# Designing a minibinder against a staphylococcal NLP/P60 protein

A site that mixes aromatic rings, small polar groups and charges poses a chemical problem: a binder must cover the nonpolar surfaces while replacing the hydrogen bonds that the polar groups make with water. Here the site belongs to an NLP/P60 family lipoprotein from Staphylococcus caeli, and the binder is a helical protein of 91 residues.

Target sequence: MNGPTKPDPDVKPNPSPDTTHSQDTAPVINTLDQNQQELVKYAKEQLGTPYKWGGSQMSNANQADGALDCSGLTQGLYKKIGFDLPRVTTEQVNAGKEVSKSEIQPGDLVFYNGTGHVAIYIGNDTVIHAPEENDVVKESPLNMMPVENVRRIL

Starting binder: QKIYKAKSPRQVHMYMTEISNDYLKEHGLSDEELGKKSMEELKKIIDEIMEEGRRAMPGQNSPTFRMSMIFARNPLKQRLLAPKLAYERSQ

Predicted complex (target, then binder):
């Protein structure tokens, strides 16, 4: 063990050169987790966007310059990561697969009041949604109303 | 003329769905006719259906009932939005 390099080949595989981690090692992470992270980021970028019934105009990031209704928001978010959702909640409720509320994960669609309202789960018992006329895209508790259905698109 | 007694938010939803269907049929508001309406006209139709629902469930004023009626607009908005967007796509 007296050689100057005997700990070098084993001990220091790549702690400092991890500077390319965002470029090289991103594919090592589960693609599902990456999609979930992007959706949460994109959902938060829509905070403050005015509600408009029939609206499907996403805001530029953090500018609140769009106009969205509940299903327009979910459709627009999923479009940013390459998934096409139907435009209205009565069709979105059939997208993907149903999962139990106890298995909910970030990115899952949460339906309230039958199929009348949809939100996106972002973790920590929190959803983001475009709630109603004269309001804005906002965070709300998952249990703000009884959860009717949960759909996993990812 | 039908009168309903809703005992739960689920029953409010069910009765409002029936009232909505009856109203649309009685007024000749097919999906094609709804698609031709402006968003303002659709809002008025929603308001009239909600008023019909309140008349059909008289004497109900609990906080739970009032909240259920507020939320009953959401399914109706979605129901009327679909034919409107289909019409716009066909233009």
């Amino acid at each position: 063990m007296n050689g100057p390099t005997k700990p070098d080949p084993d001990v220091k595989p790549n702690p400092s050169p991890d500077t390319t981690h965002s470029q090289d090692t991103a594919p090592v992470i589960n693609t599902l987790d990456q999609n979930q992270q992007e959706l949460v980021k994109y959902a938060k970028e829509q905070l403050g966007t005015p509600y408009k019934w029939g609206g499907s105009q996403m805001s530029n990031a953090n500018q609140a310059d769009g106009a969205l209704d509940c299903s327009g928001l979910t459709q627009g978010l999923y479009k940013k990561i390459g998934f096409d959702l139907p435009r209205v909640t009565t069709e979105q409720v059939n997208a993907g697969k149903e999962v139990s509320k106890s298995e909910i994960q970030p990115g899952d669609l949460v339906f309230y009041n039958g199929t009348g309202h949809v939100a996106i789960y972002i973790g920590n018992d929190t959803v983001i949604h475009a709630p109603e006329e004269n309001d804005v895209v906002k965070e709300s508790p998952l249990n703000m109303m009884p959860v009717e259905n949960v759909r996993r698109i990812l | 003329q039908k009168i309903y007694k809703a005992k739960s938010p689920r029953q409010v939803h069910m009765y409002m769905t029936e009232i909505s269907n009856d109203y649309l049929k009685e007024h000749g508001l097919s999906d094609e006719e709804l698609g031709k309406k402006s968003m303002e006209e659709l809002k008025k139709i929603i308001d009239e259906i909600m008023e019909e629902g309140r008349r059909a469930m008289p004497g109900q004023n609990s906080p739970t009932f009032r909240m259920s009626m507020i939320f009953a607009r959401n399914p109706l908005k979605q129901r009327l939005l679909a034919p409107k967007l289909a019409y716009e796509r066909s233009q």

All structures and changes in binding are computed predictions, unconfirmed by measurement. Initially, binder helices 3 and 4 share the target's Trp53, and helix 4 also reaches target residues 87–89, Asn113, Gly116 and Met145. Each step edits the current lead, the best design so far. Edited positions always belong to the binder.

## Step 1. Position 42

The edit p.Leu42Phe enlarges a helix 3 residue that packs against target Trp53. Within the binder, this change sharply decreases predicted affinity. No reliable bound arrangement emerges. Aromatic rings can pair well, but this one may be too bulky for the space beside the tryptophan.

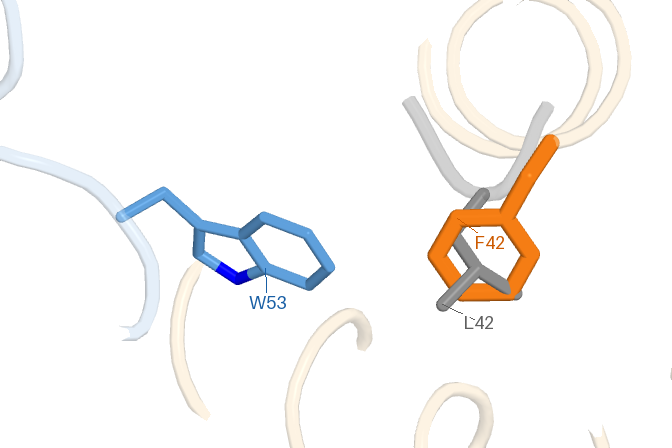
The edit p.Leu42Phe beside Trp53, with the old side chain gray, the new one orange and target residues blue. Throughout, dashed lines are the polar contacts of just the one model drawn; the text goes by what most predictions agree on, which may be fewer bonds.

## Step 2. Positions 42, 46 and 74

Leu42 and Ile46 both touch target Trp53, while Asn74 in helix 4 lies against target Gly116. Carrying p.Leu42Ile, p.Ile46Leu and p.Asn74Val, the binder is expected to bind far less readily. Its placement becomes uncertain. Altered branching near the tryptophan or loss of the amide could be responsible.

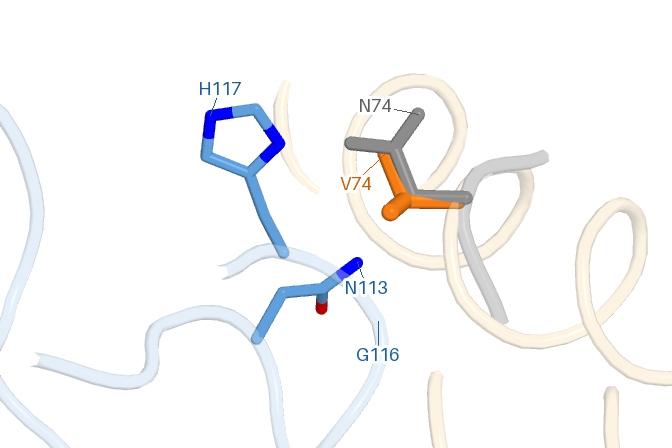
The edit p.Asn74Val, overlaid on the earlier pose, near target Asn113, Gly116 and His117.

## Step 3. Positions 71, 77 and 78

The edits p.Phe71Gln, p.Lys77Arg and p.Gln78Val all fall in helix 4. Phe71 touches target Met145 and has a backbone hydrogen bond with Asn113. Lys77 packs against target Trp53, with another backbone hydrogen bond, and Gln78 hydrogen-bonds to target Thr89. Together the edits presumably make the binder far inferior to the current lead. No dependable complex results, perhaps because aromatic packing and polar bonding are removed at once.

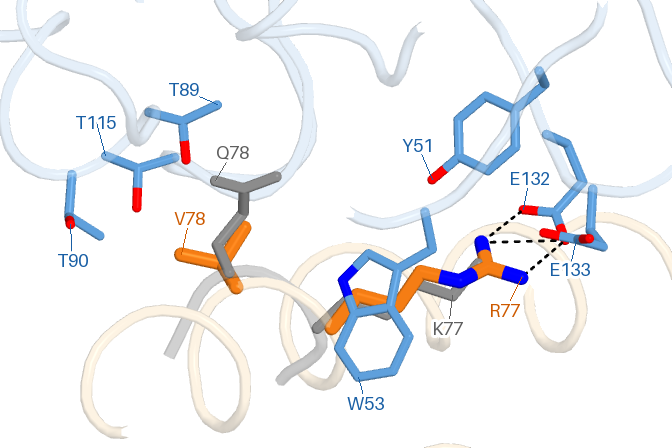
The edits p.Gln78Val and p.Lys77Arg, with target residues including Trp53, Thr89 and Glu133.

## Step 4. Position 72

Ala72 in helix 4 only grazes target Asn113. Variant p.Ala72Gln, modelled against the target, shows essentially no change in affinity. The glutamine finds no lasting partner, although binder His13 now touches target Gly114. An amide left in water would plausibly contribute little, and alanine stays.

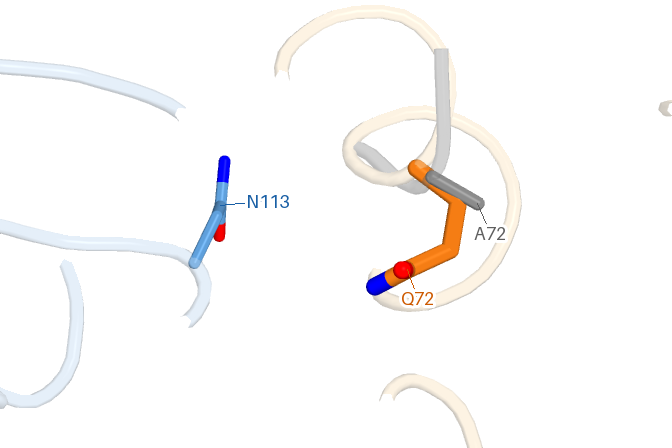
The edit p.Ala72Gln near target Asn113.

## Step 5. Positions 13, 42 and 77

His13 in helix 1 brushes target Asn113, while Leu42 and Lys77 touch target Trp53. When introduced together, p.His13Ser, p.Leu42Val and p.Lys77Glu have little effect on predicted binding, and none is retained.

Val42 still reaches the tryptophan, and Ser13 remains marginal. Glu77 adds a hydrogen bond to target Tyr51 but sits near the like charge of target Glu133, which now forms a salt bridge with binder Lys43. Gains and losses may be cancelling.

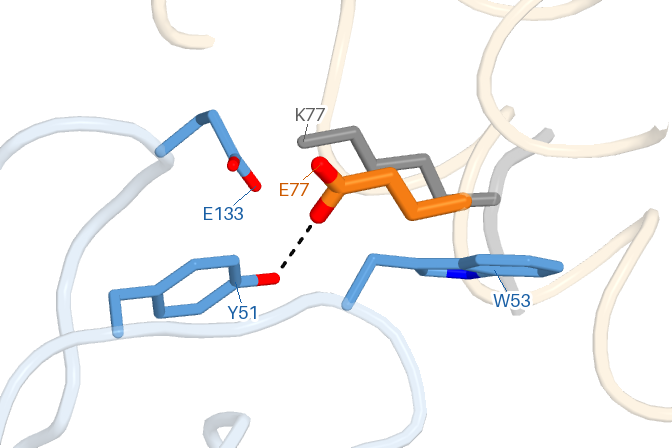
The edit p.Lys77Glu with target Tyr51, Trp53 and Glu133.

## Step 6. Position 78

The edit p.Gln78Lys replaces the amide that hydrogen-bonds to both the side chain and backbone of target Thr89. This change greatly decreases the binder's computed affinity, leaving no trustworthy pose. Glutamine can both donate and accept hydrogen bonds, whereas lysine only donates and carries a charge that is costly to bury. The valine of step 3 does neither, so the position probably needs the amide's dual ability.

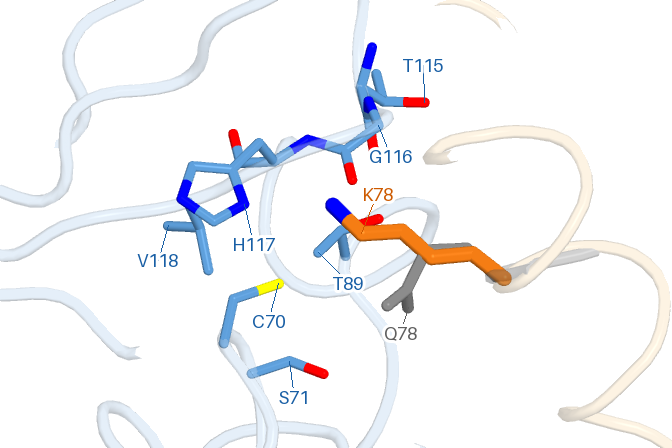
The edit p.Gln78Lys, overlaid on the earlier pose, near target Cys70, Ser71, Thr89 and His117.

## Step 7. Positions 13, 46 and 71

His13 lies at the edge of target Asn113, Ile46 touches Trp53, and Phe71 meets Asn113 and Met145. With p.His13Met, p.Ile46Ala and p.Phe71His, the binder is predicted to bind less readily.

Met13 packs on target Asn113, Ala46 still touches Trp53, and His71 contacts His117 and Met145. Binder Lys43 and Lys77 gain salt bridges to target Glu133 and Asp69, respectively. However, hydrogen bonds disappear at binder positions 71, 77 and 78. These losses, with the reduced nonpolar surface at 46 and 71, may outweigh the new charge pairs.

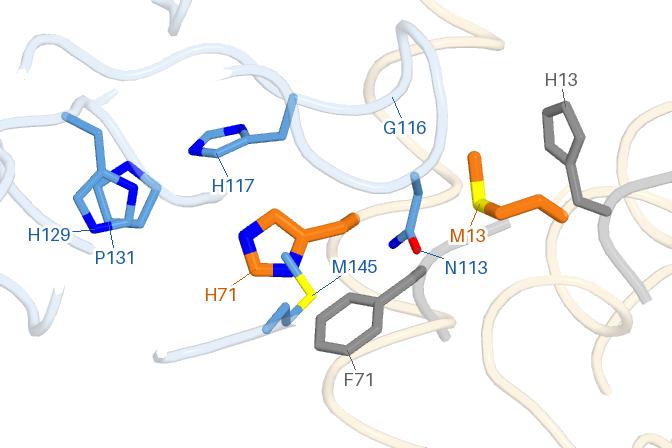
The edits p.Phe71His and p.His13Met, with target residues including Asn113, His117 and Met145.

## Step 8. Position 43

Lys43 in helix 3 rests against target Trp53. For binding, p.Lys43Met presumably makes the binder inferior to the current lead. Methionine touches target Trp53 and Glu133, while binder Pro75 loses contact with target Asn113. An uncharged side chain may be a poorer neighbour for the glutamate, although the current lead has no salt bridge there to lose.

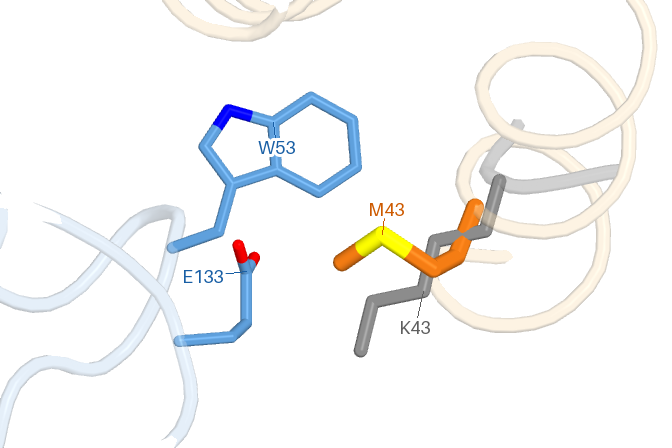
The edit p.Lys43Met beside target Trp53 and Glu133.

## Step 9. Position 80

Leu80 meets target Trp53 from helix 4. Variant p.Leu80Val shows a loss in modelled affinity. Valine makes no lasting target contact, and binder Lys77 loses its backbone hydrogen bond with Trp53, although Phe71 gains packing on target Asn113. The shorter side chain probably cannot hold the tryptophan as well.

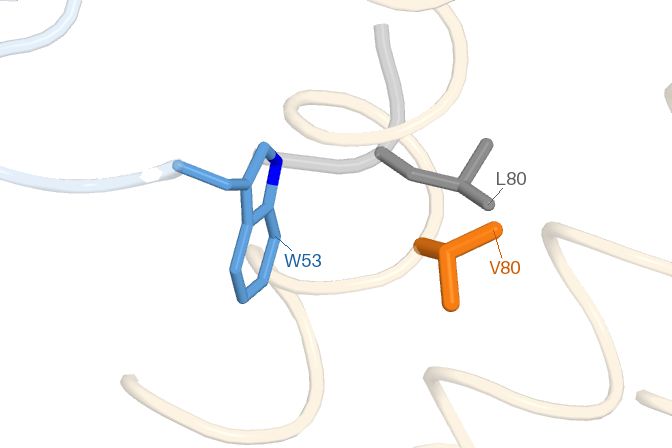
The edit p.Leu80Val near target Trp53.

## Step 10. Positions 39, 71 and 85

Met39 covers target Trp53, Phe71 meets Met145 and Asn113, and Leu85 lies along target Arg87. Introduced together, p.Met39Asn, p.Phe71Met and p.Leu85Asp severely impair predicted binding. The variant has no convincing placement. Aspartate could in principle pair with arginine, but losing a ring and making two nonpolar contacts polar may cost much more.

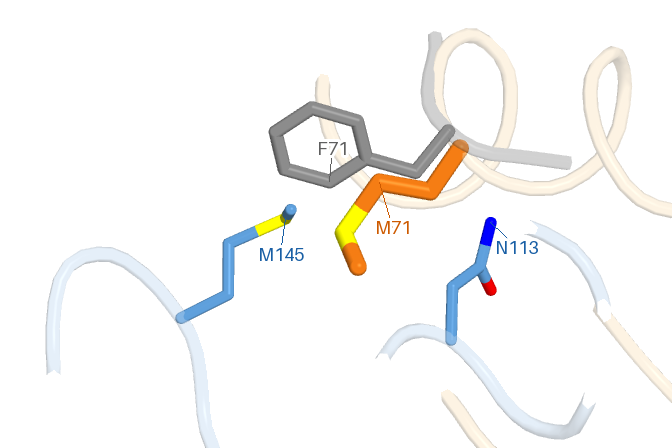
The edit p.Phe71Met with target Asn113 and Met145.

## Step 11. Positions 71, 75 and 81

The edits p.Phe71Trp, p.Pro75Gln and p.Leu81Tyr enlarge three helix 4 residues. Phe71 meets target Met145 and Asn113, Pro75 touches Asn113 and Gly116, and Leu81 fits against Trp53, Gly54 and Val88. The combination strongly decreases predicted affinity, and the pose is unresolved. Crowding is plausible, but cannot be assigned to one position.

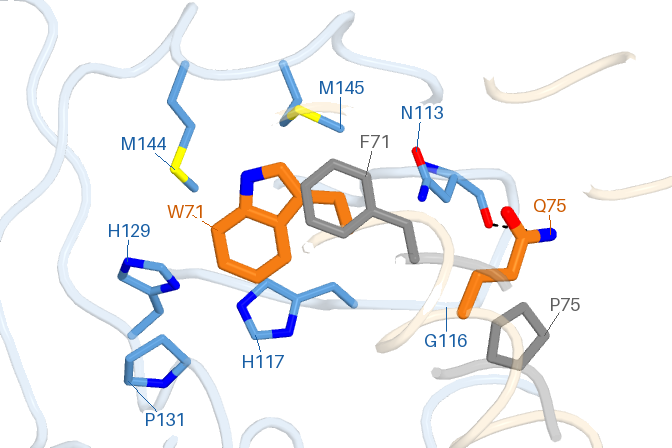
The edits p.Phe71Trp and p.Pro75Gln, with target residues including Asn113, Gly116 and Met145.

## Step 12. Position 75

Pro75 sits against target Asn113 and Gly116. Carrying p.Pro75Leu, the binder is expected to bind about as before, so proline stays. Leucine keeps the Gly116 contact. In helix 1, Pro9 gains target Met145 and Pro146, and Arg10 pairs with target Glu148. Meanwhile, binder Asn74 leaves Gly116 and Gln78 loses one hydrogen bond to Thr89, suggesting an even trade.

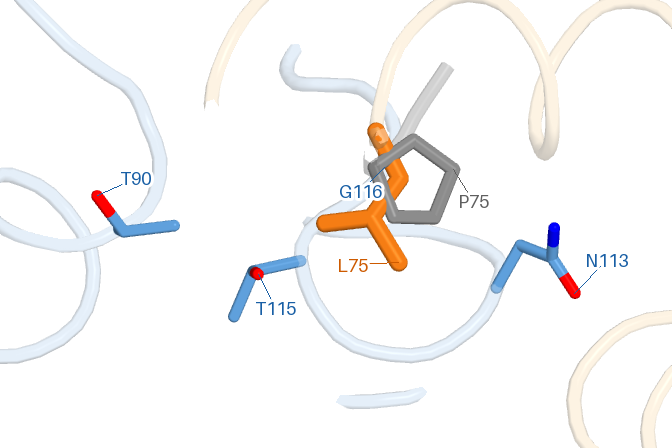
The edit p.Pro75Leu near target Thr90, Asn113, Thr115 and Gly116.

## Step 13. Positions 10, 42 and 77

Arg10 makes only slight contact with target Glu148, while Leu42 and Lys77 pack against target Trp53. The edits p.Arg10Tyr, p.Leu42Lys and p.Lys77Pro presumably leave the binder far inferior to the current lead. No credible complex is found. A charge in the nonpolar cluster or a proline distorting helix 4 could each explain this.

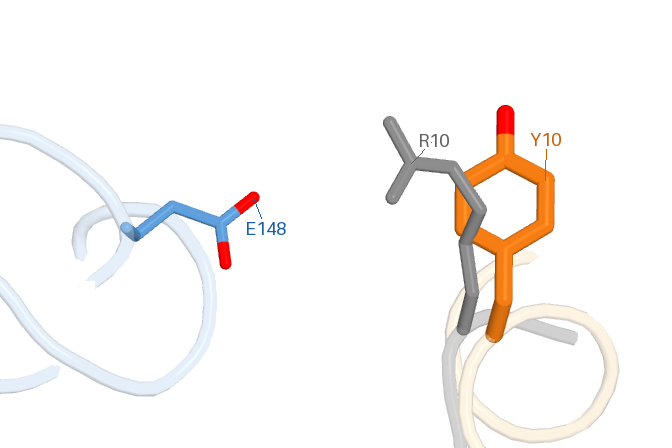
The edit p.Arg10Tyr, overlaid on the earlier pose, near target Glu148.

## Step 14. Position 77

Lys77 packs against target Trp53 and shares a backbone hydrogen bond with it. Variant p.Lys77Glu, modelled alone, shows a gain in affinity and becomes the current lead.

Glu77 keeps both interactions and adds packing and a hydrogen bond with target Tyr51. Binder Lys43 pairs with target Glu133, Ile70 touches Glu132, and Asn74 trades its Gly116 contact for a hydrogen bond to His117. Binder Pro75 leaves Asn113. The gains apparently outweigh repulsion between Glu77 and target Glu133. In step 5, the accompanying edits probably masked this benefit.

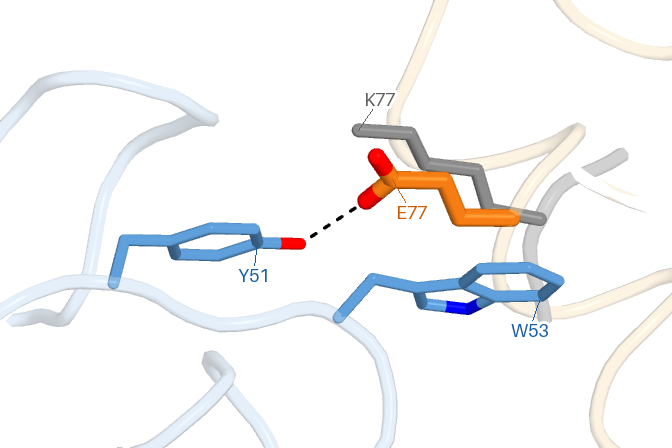
The edit p.Lys77Glu beside target Tyr51 and Trp53.

## Step 15. Positions 72, 75 and 77

Ala72 grazes target Asn113, Pro75 touches Gly116, and Glu77 engages Tyr51 and Trp53 near Glu133. When introduced into this binder, p.Ala72Gln, p.Pro75Tyr and p.Glu77Gln greatly improve predicted binding, and all are carried forward.

Gln77 preserves the hydrogen bonds without the like charge. Tyr75 packs on target Gly116, whose lack of a side chain may leave room for a ring. Gln72, unpartnered in step 4, now hydrogen-bonds to target Asn113, as does binder His13. Binder Pro9 and Phe71 gain target Met145 and Tyr112, respectively, while Lys43 loses its salt bridge. No single edit can be credited.

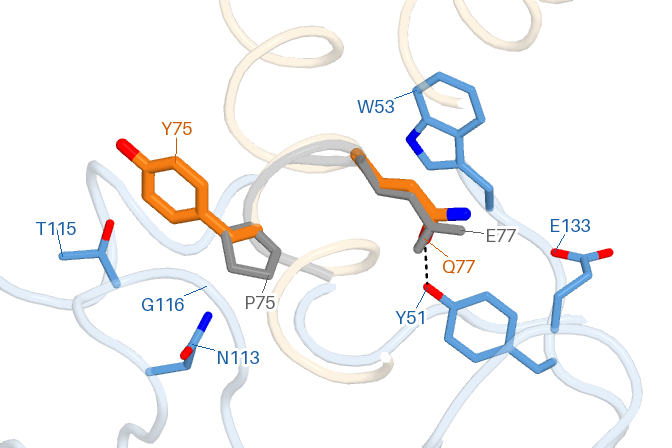
The edits p.Glu77Gln and p.Pro75Tyr, with target residues including Tyr51, Trp53, Gly116 and Glu133.

## Step 16. Positions 14, 57 and 83

The edits p.Met14Ile, p.Met57Phe and p.Pro83Leu lie in helix 1, a loop and helix 4, respectively, and none of the old residues makes lasting contact with the target. Together they increase predicted affinity and are retained. The new residues also stay clear of the target, so contacts do not explain the gain. Better internal packing or a more regular helix 4 is possible.

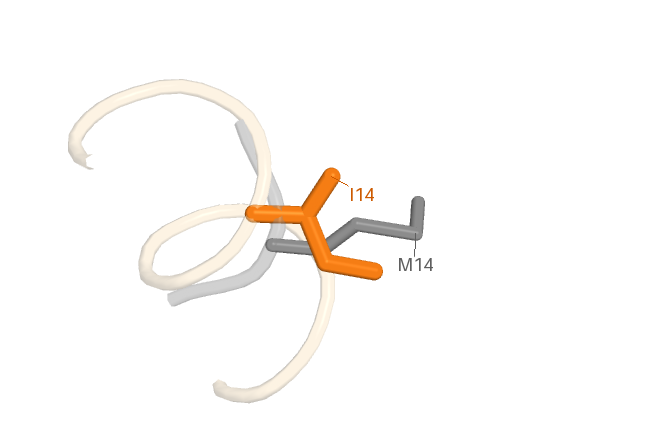
The edit p.Met14Ile, with no target residue close enough to be drawn.

## What the target asks of a binder

The best design comes from step 16 and is predicted to bind far better than the start. It carries p.Met14Ile, p.Met57Phe, p.Ala72Gln, p.Pro75Tyr, p.Lys77Gln and p.Pro83Leu.

Final binder: QKIYKAKSPRQVHIYMTEISNDYLKEHGLSDEELGKKSMEELKKIIDEIMEEGRRAFPGQNSPTFRMSMIFQRNYLQQRLLALKLAYERSQ

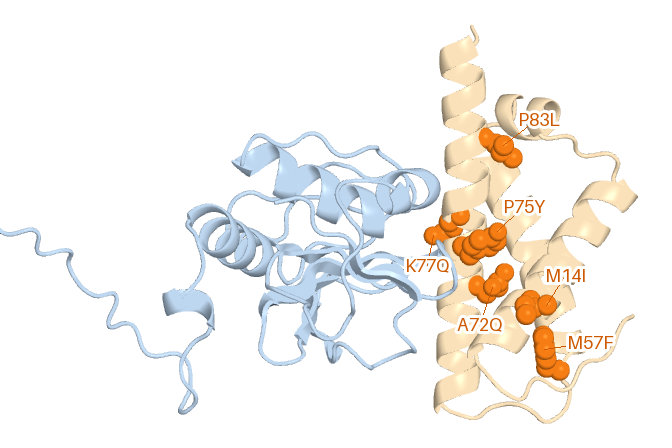
The final complex, with the target pale blue, the binder pale orange and side chains that differ from the start as orange spheres.

The predictions favor flexible or branched nonpolar side chains around target Trp53, supplied by binder Met39, Leu42, Ile46 and Leu81. Phe71 provides a second nonpolar anchor against target Tyr112, His117, Met144 and Met145, and Tyr75 covers Gly116.

At the polar groups, they favor amides: binder Gln78 for target Ser71 and Thr89, Gln77 for Tyr51, Asn74 for His117 and the Pro131 backbone, and Gln72 for Asn113. Binder Arg10 and Arg89 add salt bridges to target Glu148 and Glu91.

The edits to avoid are phenylalanine at 42, lysine at 78, methionine at 43 and valine at 80, each predicted to weaken binding on its own, although neither 43 nor 80 is a steady contact in the final model. Replacing Phe71 also looks risky, though it is tested only alongside other edits.